Changing a nanobody against acyl carrier protein, one residue at a time

The target was a bacterial acyl carrier protein, with this sequence: MISDRELEKKILNVLEEEFELDPEDLKPEANLYEDLGLDSLDAVDMVVALEKAFGMKFTNQEALREVRTIADLFKLLKEIRDANIDAVSKNSSS

The starting binder was this nanobody, numbered sequentially rather than by an antibody scheme: EVQLVESGGGLVQTGDSLRLSCAASGSSFSSYTFAWFRQAPGKQRELVARVDNSGSTRYADFAKVRFTISRDTAKQTVYLQMSSLRPEDTAVYYCAVDYEYDVYWGQGTQVTVSS

Structure prediction before any mutation:
């Protein structure tokens, strides 16, 4: 199980390495497009990189489109982590 | 409206070269960023290379040495020149364009590299 702090750090490492971004620019309020200069193709690349780093698959494309800031990205991944943990924990075998 | 049609895929041998083409229509080609992605069986679709409207490029690490993306505005075509092909390059290759927070995809072209 990954903590909020570890999850956030892992997200920031992916962004820094994948896009060669300055760590000082990676603030929660930073806008991925306006502040960090990413576009929609970068967003696809980012999604794939995050799926690889976390061993999961994003299934809600509408939620991904609504991500604008790093804080939005933190929120989405925490929700997915919590949903996956709940699904695994609810092992309802006989 | 943007339509993308890939071509140039096929069955090749390890070490061969192949040039993929992506013809774009229906929109102003010169203002958009284009990319090539690929998807191998059972794997996630991954970036290969991208080129923006100024001609600036970015490559995935596996592609930096062996692949070159380019664009020809007069022909409204984006290319992926692939050299020194390996079996792990086997995938469907997709052309993509960035348009207003959406990505538009072509149908893909199959590249199969045999040993």

All structures and changes in binding described here came from a model's predictions, not from laboratory measurements.

The first mutant changed the binder's tyrosine 101 to arginine, in the CDR3 loop, and predicted affinity rose. Both side chains only grazed the target's Ser40, so the contacts did not explain the gain. Extra positive charge may have suited this acidic target, although no new salt bridge appeared. The mutant became the working design.

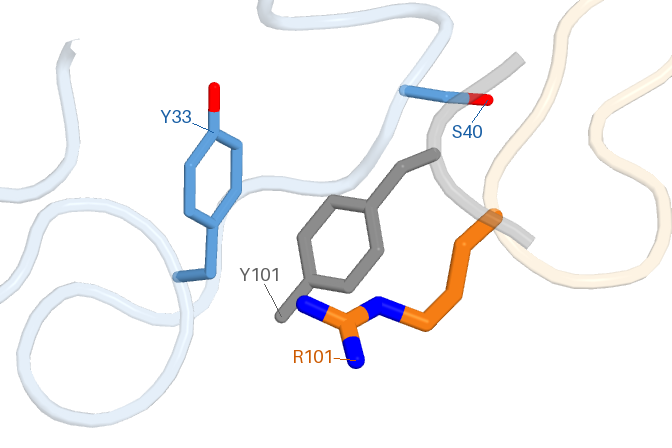
Tyrosine 101 to arginine beside the target's Tyr33 and Ser40, with the old side chain gray, the new one orange and target residues blue. Each close-up shows one of several predicted models, with close polar atoms joined by dashes; the description keeps to bonds found in a majority of the models.

Also in CDR3, changing aspartate 98 to glycine made the nanobody less likely to bind, by the model. The aspartate had rested against the target's Asp39 and Leu41 and hydrogen-bonded to Ser40. The mutant could not be placed with confidence. Having a negative charge near Asp39 looked unfavorable, but the hydrogen bond and packing apparently outweighed that cost, so Asp98 stayed.

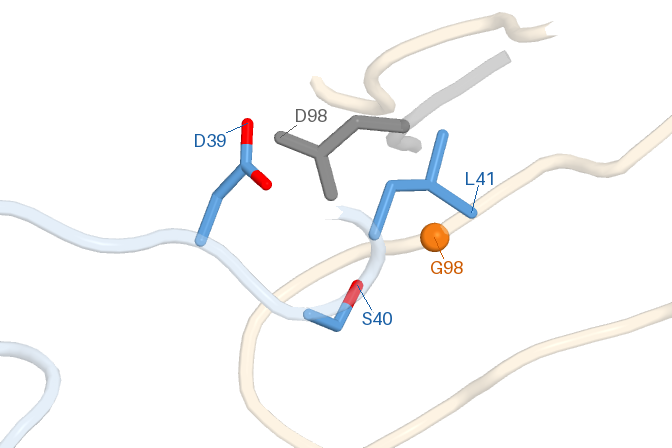
Aspartate 98 to glycine, with the target's Asp39, Ser40 and Leu41.

In CDR2, arginine 50 to phenylalanine sent predicted affinity sharply down. The arginine had formed salt bridges with the target's Asp39 and Asp42, and the mutant had no reliable pose. A hydrocarbon ring offers carboxylates no hydrogen bond donor, which probably made it a poor neighbor for them. The change was dropped.

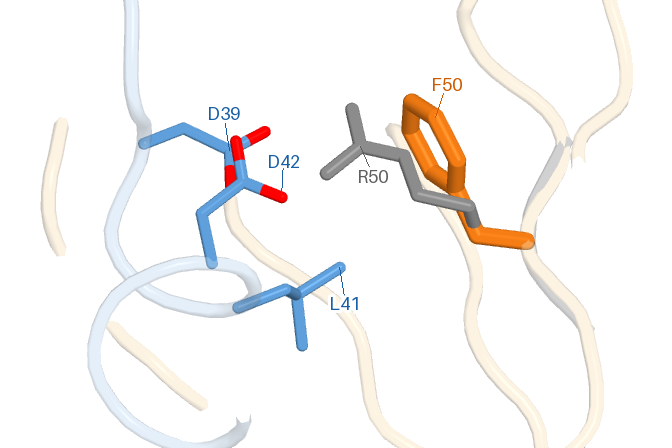
Arginine 50 to phenylalanine, laid onto the earlier design's pose, with the target's Asp39, Leu41 and Asp42.

With aspartate 98 changed to phenylalanine, the model rated binding far less likely and found no convincing arrangement of the two proteins. The ring could not reproduce the aspartate's hydrogen bond to the target's Ser40. Since this loss exceeded that with glycine, crowding near the target's Asp39 and Leu41 may have added to it. The working design was unchanged.

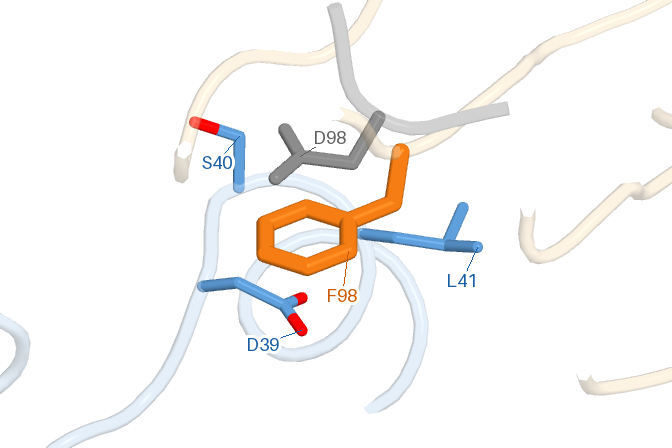
Aspartate 98 to phenylalanine, near Asp39, Ser40 and Leu41 of the target.

The next mutant took arginine 58 to phenylalanine, in CDR2, and predicted affinity fell steeply. Arg58 had made salt bridges to the target's Asp42 and Asp45, its broad, positively charged tip serving both at once. Phenylalanine could make neither, a likely reason why the modelled complex became uncertain. The arginine was retained.

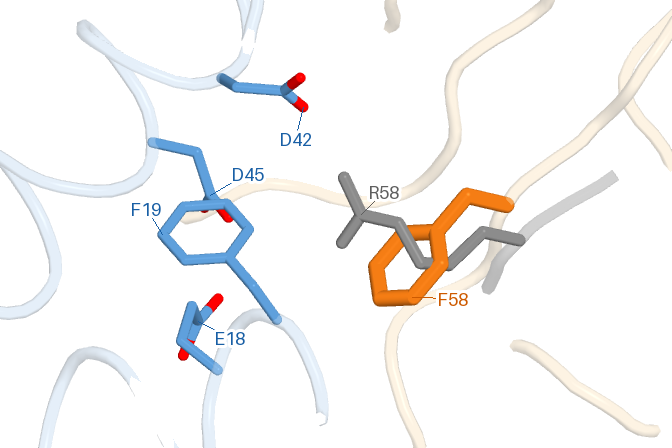
Arginine 58 to phenylalanine, with the target's Glu18, Phe19, Asp42 and Asp45.

Arginine 50 to asparagine left the nanobody much less likely to bind, by the model, and no trustworthy pose emerged. Asparagine can donate hydrogen bonds, but its short side chain may not have reached the target's Asp39 and Asp42, which the arginine had bridged. Polarity alone was evidently not enough, and the change was set aside.

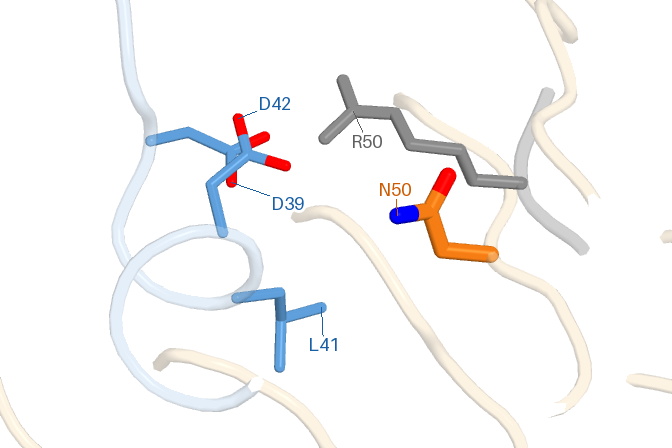
Arginine 50 to asparagine, beside the target's Asp39, Leu41 and Asp42.

A large fall in predicted affinity followed the change of arginine 58 to histidine, and the model could not settle on a pose. Histidine is shorter than arginine and mostly uncharged at neutral pH, so it was presumably unable to replace the salt bridges to the target's Asp42 and Asp45. Arg58 remained.

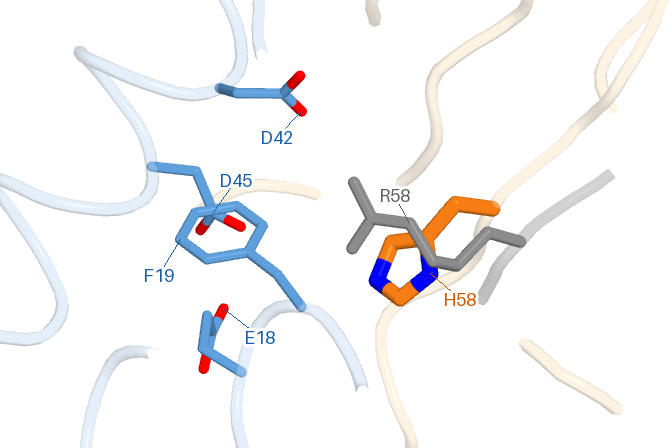
Arginine 58 to histidine, with Glu18, Phe19, Asp42 and Asp45 of the target.

In CDR1, phenylalanine 34 to histidine lowered predicted affinity. The phenylalanine had only brushed the target's Leu41, so lost contact hardly explained why the mutant lacked a dependable pose. This position usually points into a nanobody's core, where a polar ring might have unsettled the neighboring binding residues. The change was not kept.

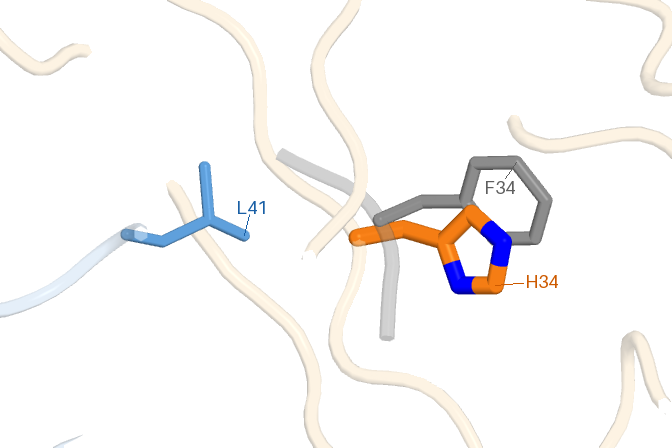
Phenylalanine 34 to histidine, with the target's Leu41.

When arginine 50 was changed to alanine, binding became far less likely, by the model. A lone methyl group could not replace the salt bridges to the target's Asp39 and Asp42, and the nanobody's placement was uncertain. This suggested that the position had to engage the acidic patch, and that simply clearing space would not do. The working design stood.

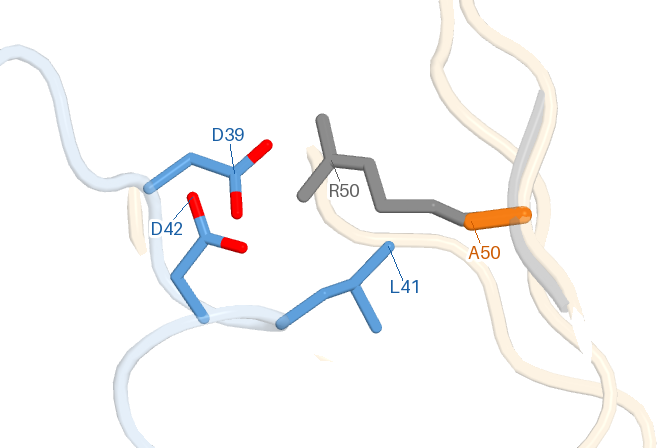
Arginine 50 to alanine, overlaid on the earlier design's pose, with the target's Asp39, Leu41 and Asp42.

Predicted affinity dropped a long way with valine 103 to tyrosine, in CDR3. The valine had nestled against the target's Ser40 and Leu41, while the mutant gave no credible pose. The much larger ring probably did not fit a space suited to a compact hydrophobic group. Val103 was kept.

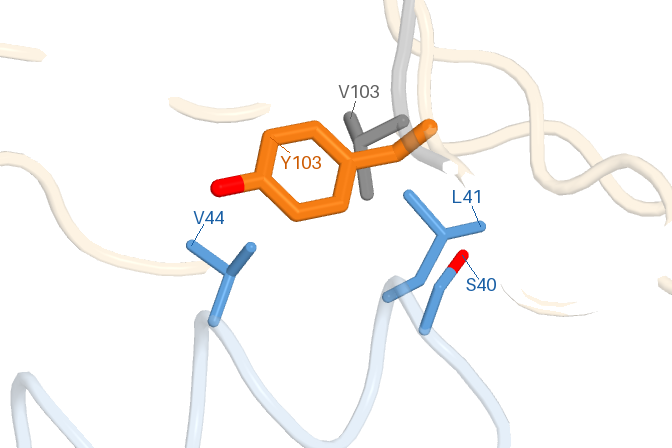
Valine 103 to tyrosine, laid onto the earlier design's pose, with the target's Ser40, Leu41 and Val44.

Changing arginine 50 to histidine raised predicted affinity greatly. In place of the salt bridges, His50 hydrogen-bonded to the target's Asp39 and Asp42 and packed against Leu41 and Asp42. Nearby, the binder's Thr33 shifted its contact from the target's Leu41 to Asp39. The binder's Gln44 stopped packing against the target's Glu51, and the binder's Asp102 lost a salt bridge to the target's Arg65.

Histidine plausibly combined what the other replacements had offered separately: a flat ring for packing, like phenylalanine, and hydrogen bond donors, like asparagine. The same substitution had fared very differently at position 58, so facing two aspartates did not by itself settle which side chain suited a position. This mutant, carrying Arg101 and His50, became the working design.

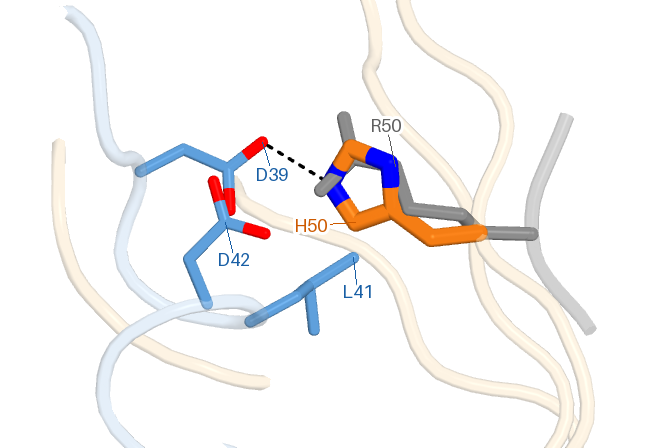
Arginine 50 to histidine, with Asp39, Leu41 and Asp42 of the target.

Valine 103 to threonine made binding much less likely, by the model. Thr103 lay against the target's Leu41 and Val44, whereas valine had touched Ser40 and Leu41. The binder's Asp98 gained packing against Ser40, but three other contacts disappeared: binder Thr33 against target Asp39, the hydrogen bond from binder His50 to target Asp42, and a backbone hydrogen bond between binder Asp102 and target Ser40. Threonine is nearly valine's shape, so its hydroxyl probably suited this hydrophobic spot poorly. The valine stayed.

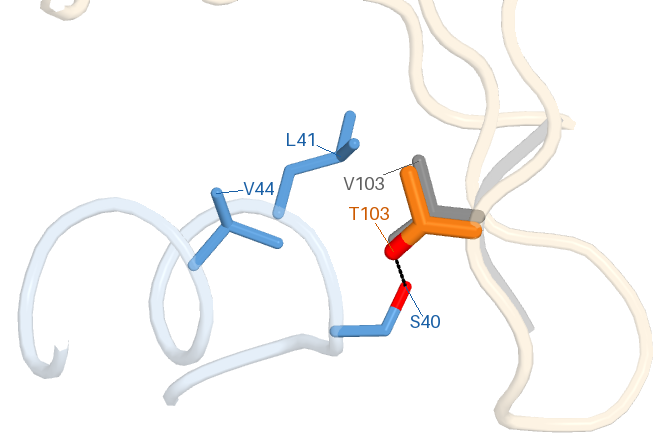
Valine 103 to threonine, beside the target's Ser40, Leu41 and Val44.

For aspartate 98 to threonine, predicted affinity fell heavily and the pose could not be trusted. The change removed the like charge beside the target's Asp39, but a hydroxyl on a branched side chain apparently could not stand in for the carboxylate that hydrogen-bonded to Ser40. It was not carried forward.

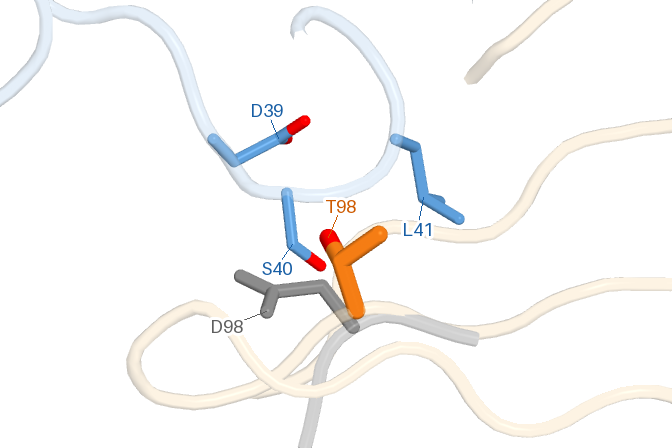
Aspartate 98 to threonine, overlaid on the earlier design's pose, with the target's Asp39, Ser40 and Leu41.

The mutant with arginine 58 changed to glutamate was far less likely to bind, by the model. In the working design, Arg58 hydrogen-bonded to the backbone of the target's Glu18 and lay against Phe19, besides pairing with Asp42 and Asp45. Reversing the charge presumably turned attraction into repulsion, and no firm pose was found. The arginine was left in place.

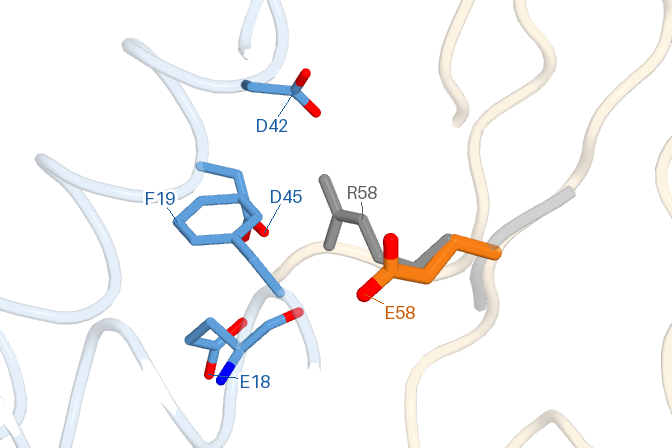
Arginine 58 to glutamate, near the target's Glu18, Phe19, Asp42 and Asp45.

Back in CDR1, threonine 33 to histidine brought a rise in predicted affinity. Threonine had merely rested against the target's Asp39, while the longer histidine hydrogen-bonded to it. The binder's framework Lys64 also gained a salt bridge to the target's Glu20, although the binder's His50 lost its hydrogen bond to Asp42. The new polar contacts seem to have outweighed that loss. His33 joined Arg101 and His50 in the working design.

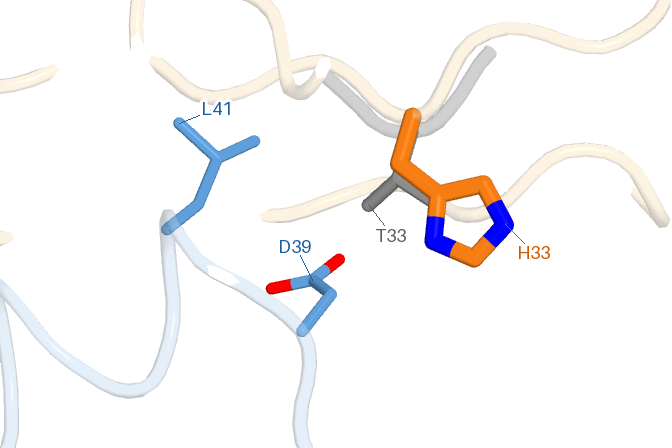
Threonine 33 to histidine, with the target's Asp39 and Leu41.

Aspartate 98 to alanine reduced predicted affinity. The aspartate had been hydrogen-bonding to both the backbone and the side chain of the target's Ser40, whereas alanine only packed against Ser40 and Leu41. A backbone hydrogen bond with Ser40 also passed from the binder's Asp102 to its Arg101. The small side chain seemed to fit, but probably could not make up for the aspartate's bonds. Asp98 was retained.

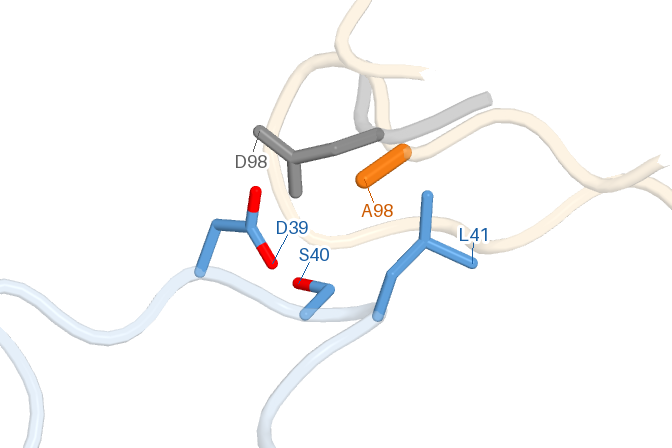
Aspartate 98 to alanine, beside Asp39, Ser40 and Leu41 of the target.

Valine 97 to isoleucine, in CDR3, left predicted affinity about the same. Either residue made only glancing contact with the target's Leu41, so the extra carbon apparently added nothing useful to the interface. The working design kept its valine.

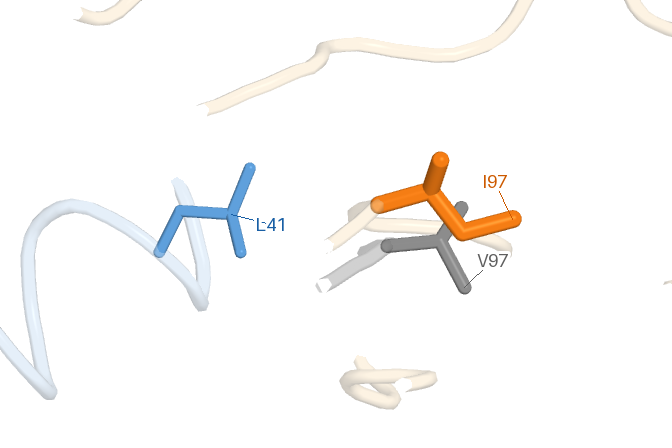
Valine 97 to isoleucine, with the target's Leu41.

With aspartate 98 changed to leucine, the model judged binding much less likely and offered no reliable pose. Leucine resembles aspartate in outline but cannot accept hydrogen bonds from the target's Ser40. Across this position, glycine and alanine cost less than threonine, leucine or phenylalanine, suggesting that added bulk compounded the loss of the carboxylate. The change was discarded.

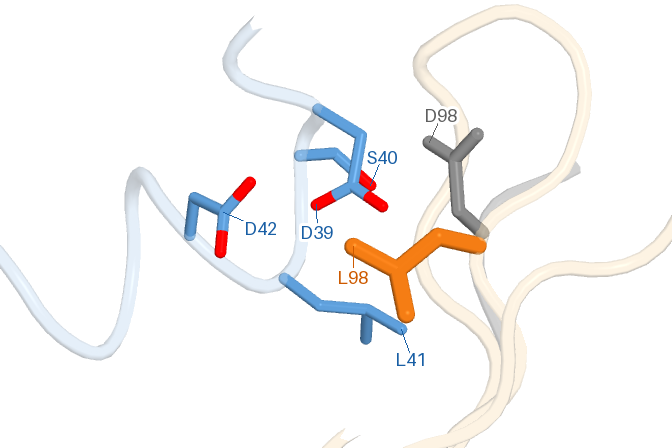
Aspartate 98 to leucine, laid onto the earlier design's pose, with the target's Asp39, Ser40, Leu41 and Asp42.

The best design overall carried three changes: tyrosine 101 to arginine, arginine 50 to histidine and threonine 33 to histidine. Its predicted affinity was far above that of the starting nanobody, and its interface was modelled with confidence. Its sequence was: EVQLVESGGGLVQTGDSLRLSCAASGSSFSSYHFAWFRQAPGKQRELVAHVDNSGSTRYADFAKVRFTISRDTAKQTVYLQMSSLRPEDTAVYYCAVDYERDVYWGQGTQVTVSS

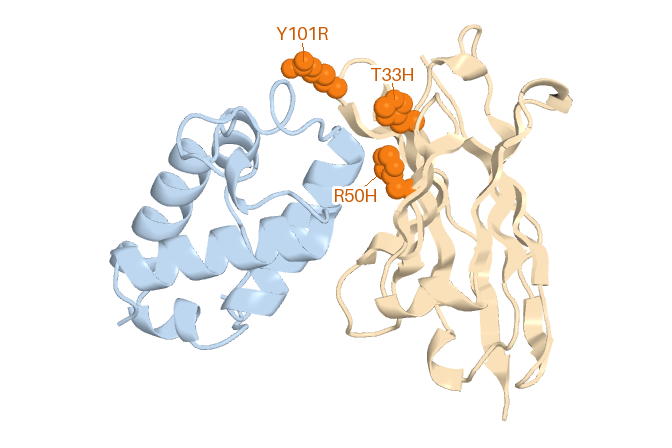
The whole final complex, with the target pale blue, the binder pale orange and the side chains that differ from the start as orange spheres.

The predictions favored a binder that met the target's acidic residues with well-placed donors and positive charge. These were histidines at binder positions 33 and 50, both hydrogen-bonding to the target's Asp39, and arginine at 58, pairing with Asp42 and Asp45. They also favored aspartate at binder position 98 to hold the target's Ser40, despite the like charge nearby, and a compact hydrophobic valine at 103 against Ser40 and Leu41. Arginine was preferred to tyrosine at 101, for reasons the contacts left unclear.

Other modelled contacts were never tested by a change. The binder's Ala35 covered the target's Leu41, its Phe37 and Trp105 covered Val44, and its Leu47 lay against Asp45. The binder's Gln44, Glu46 and Lys64 made polar contacts with the target's Glu51, Lys52 and Glu20, respectively.

The predictions argued against phenylalanine, asparagine or alanine at binder position 50, against giving up the positive charge at 58, and against replacing the carboxylate at 98, especially with anything bulky. They likewise disfavored a large or polar side chain at 103 and a polar ring in place of the binder's Phe34.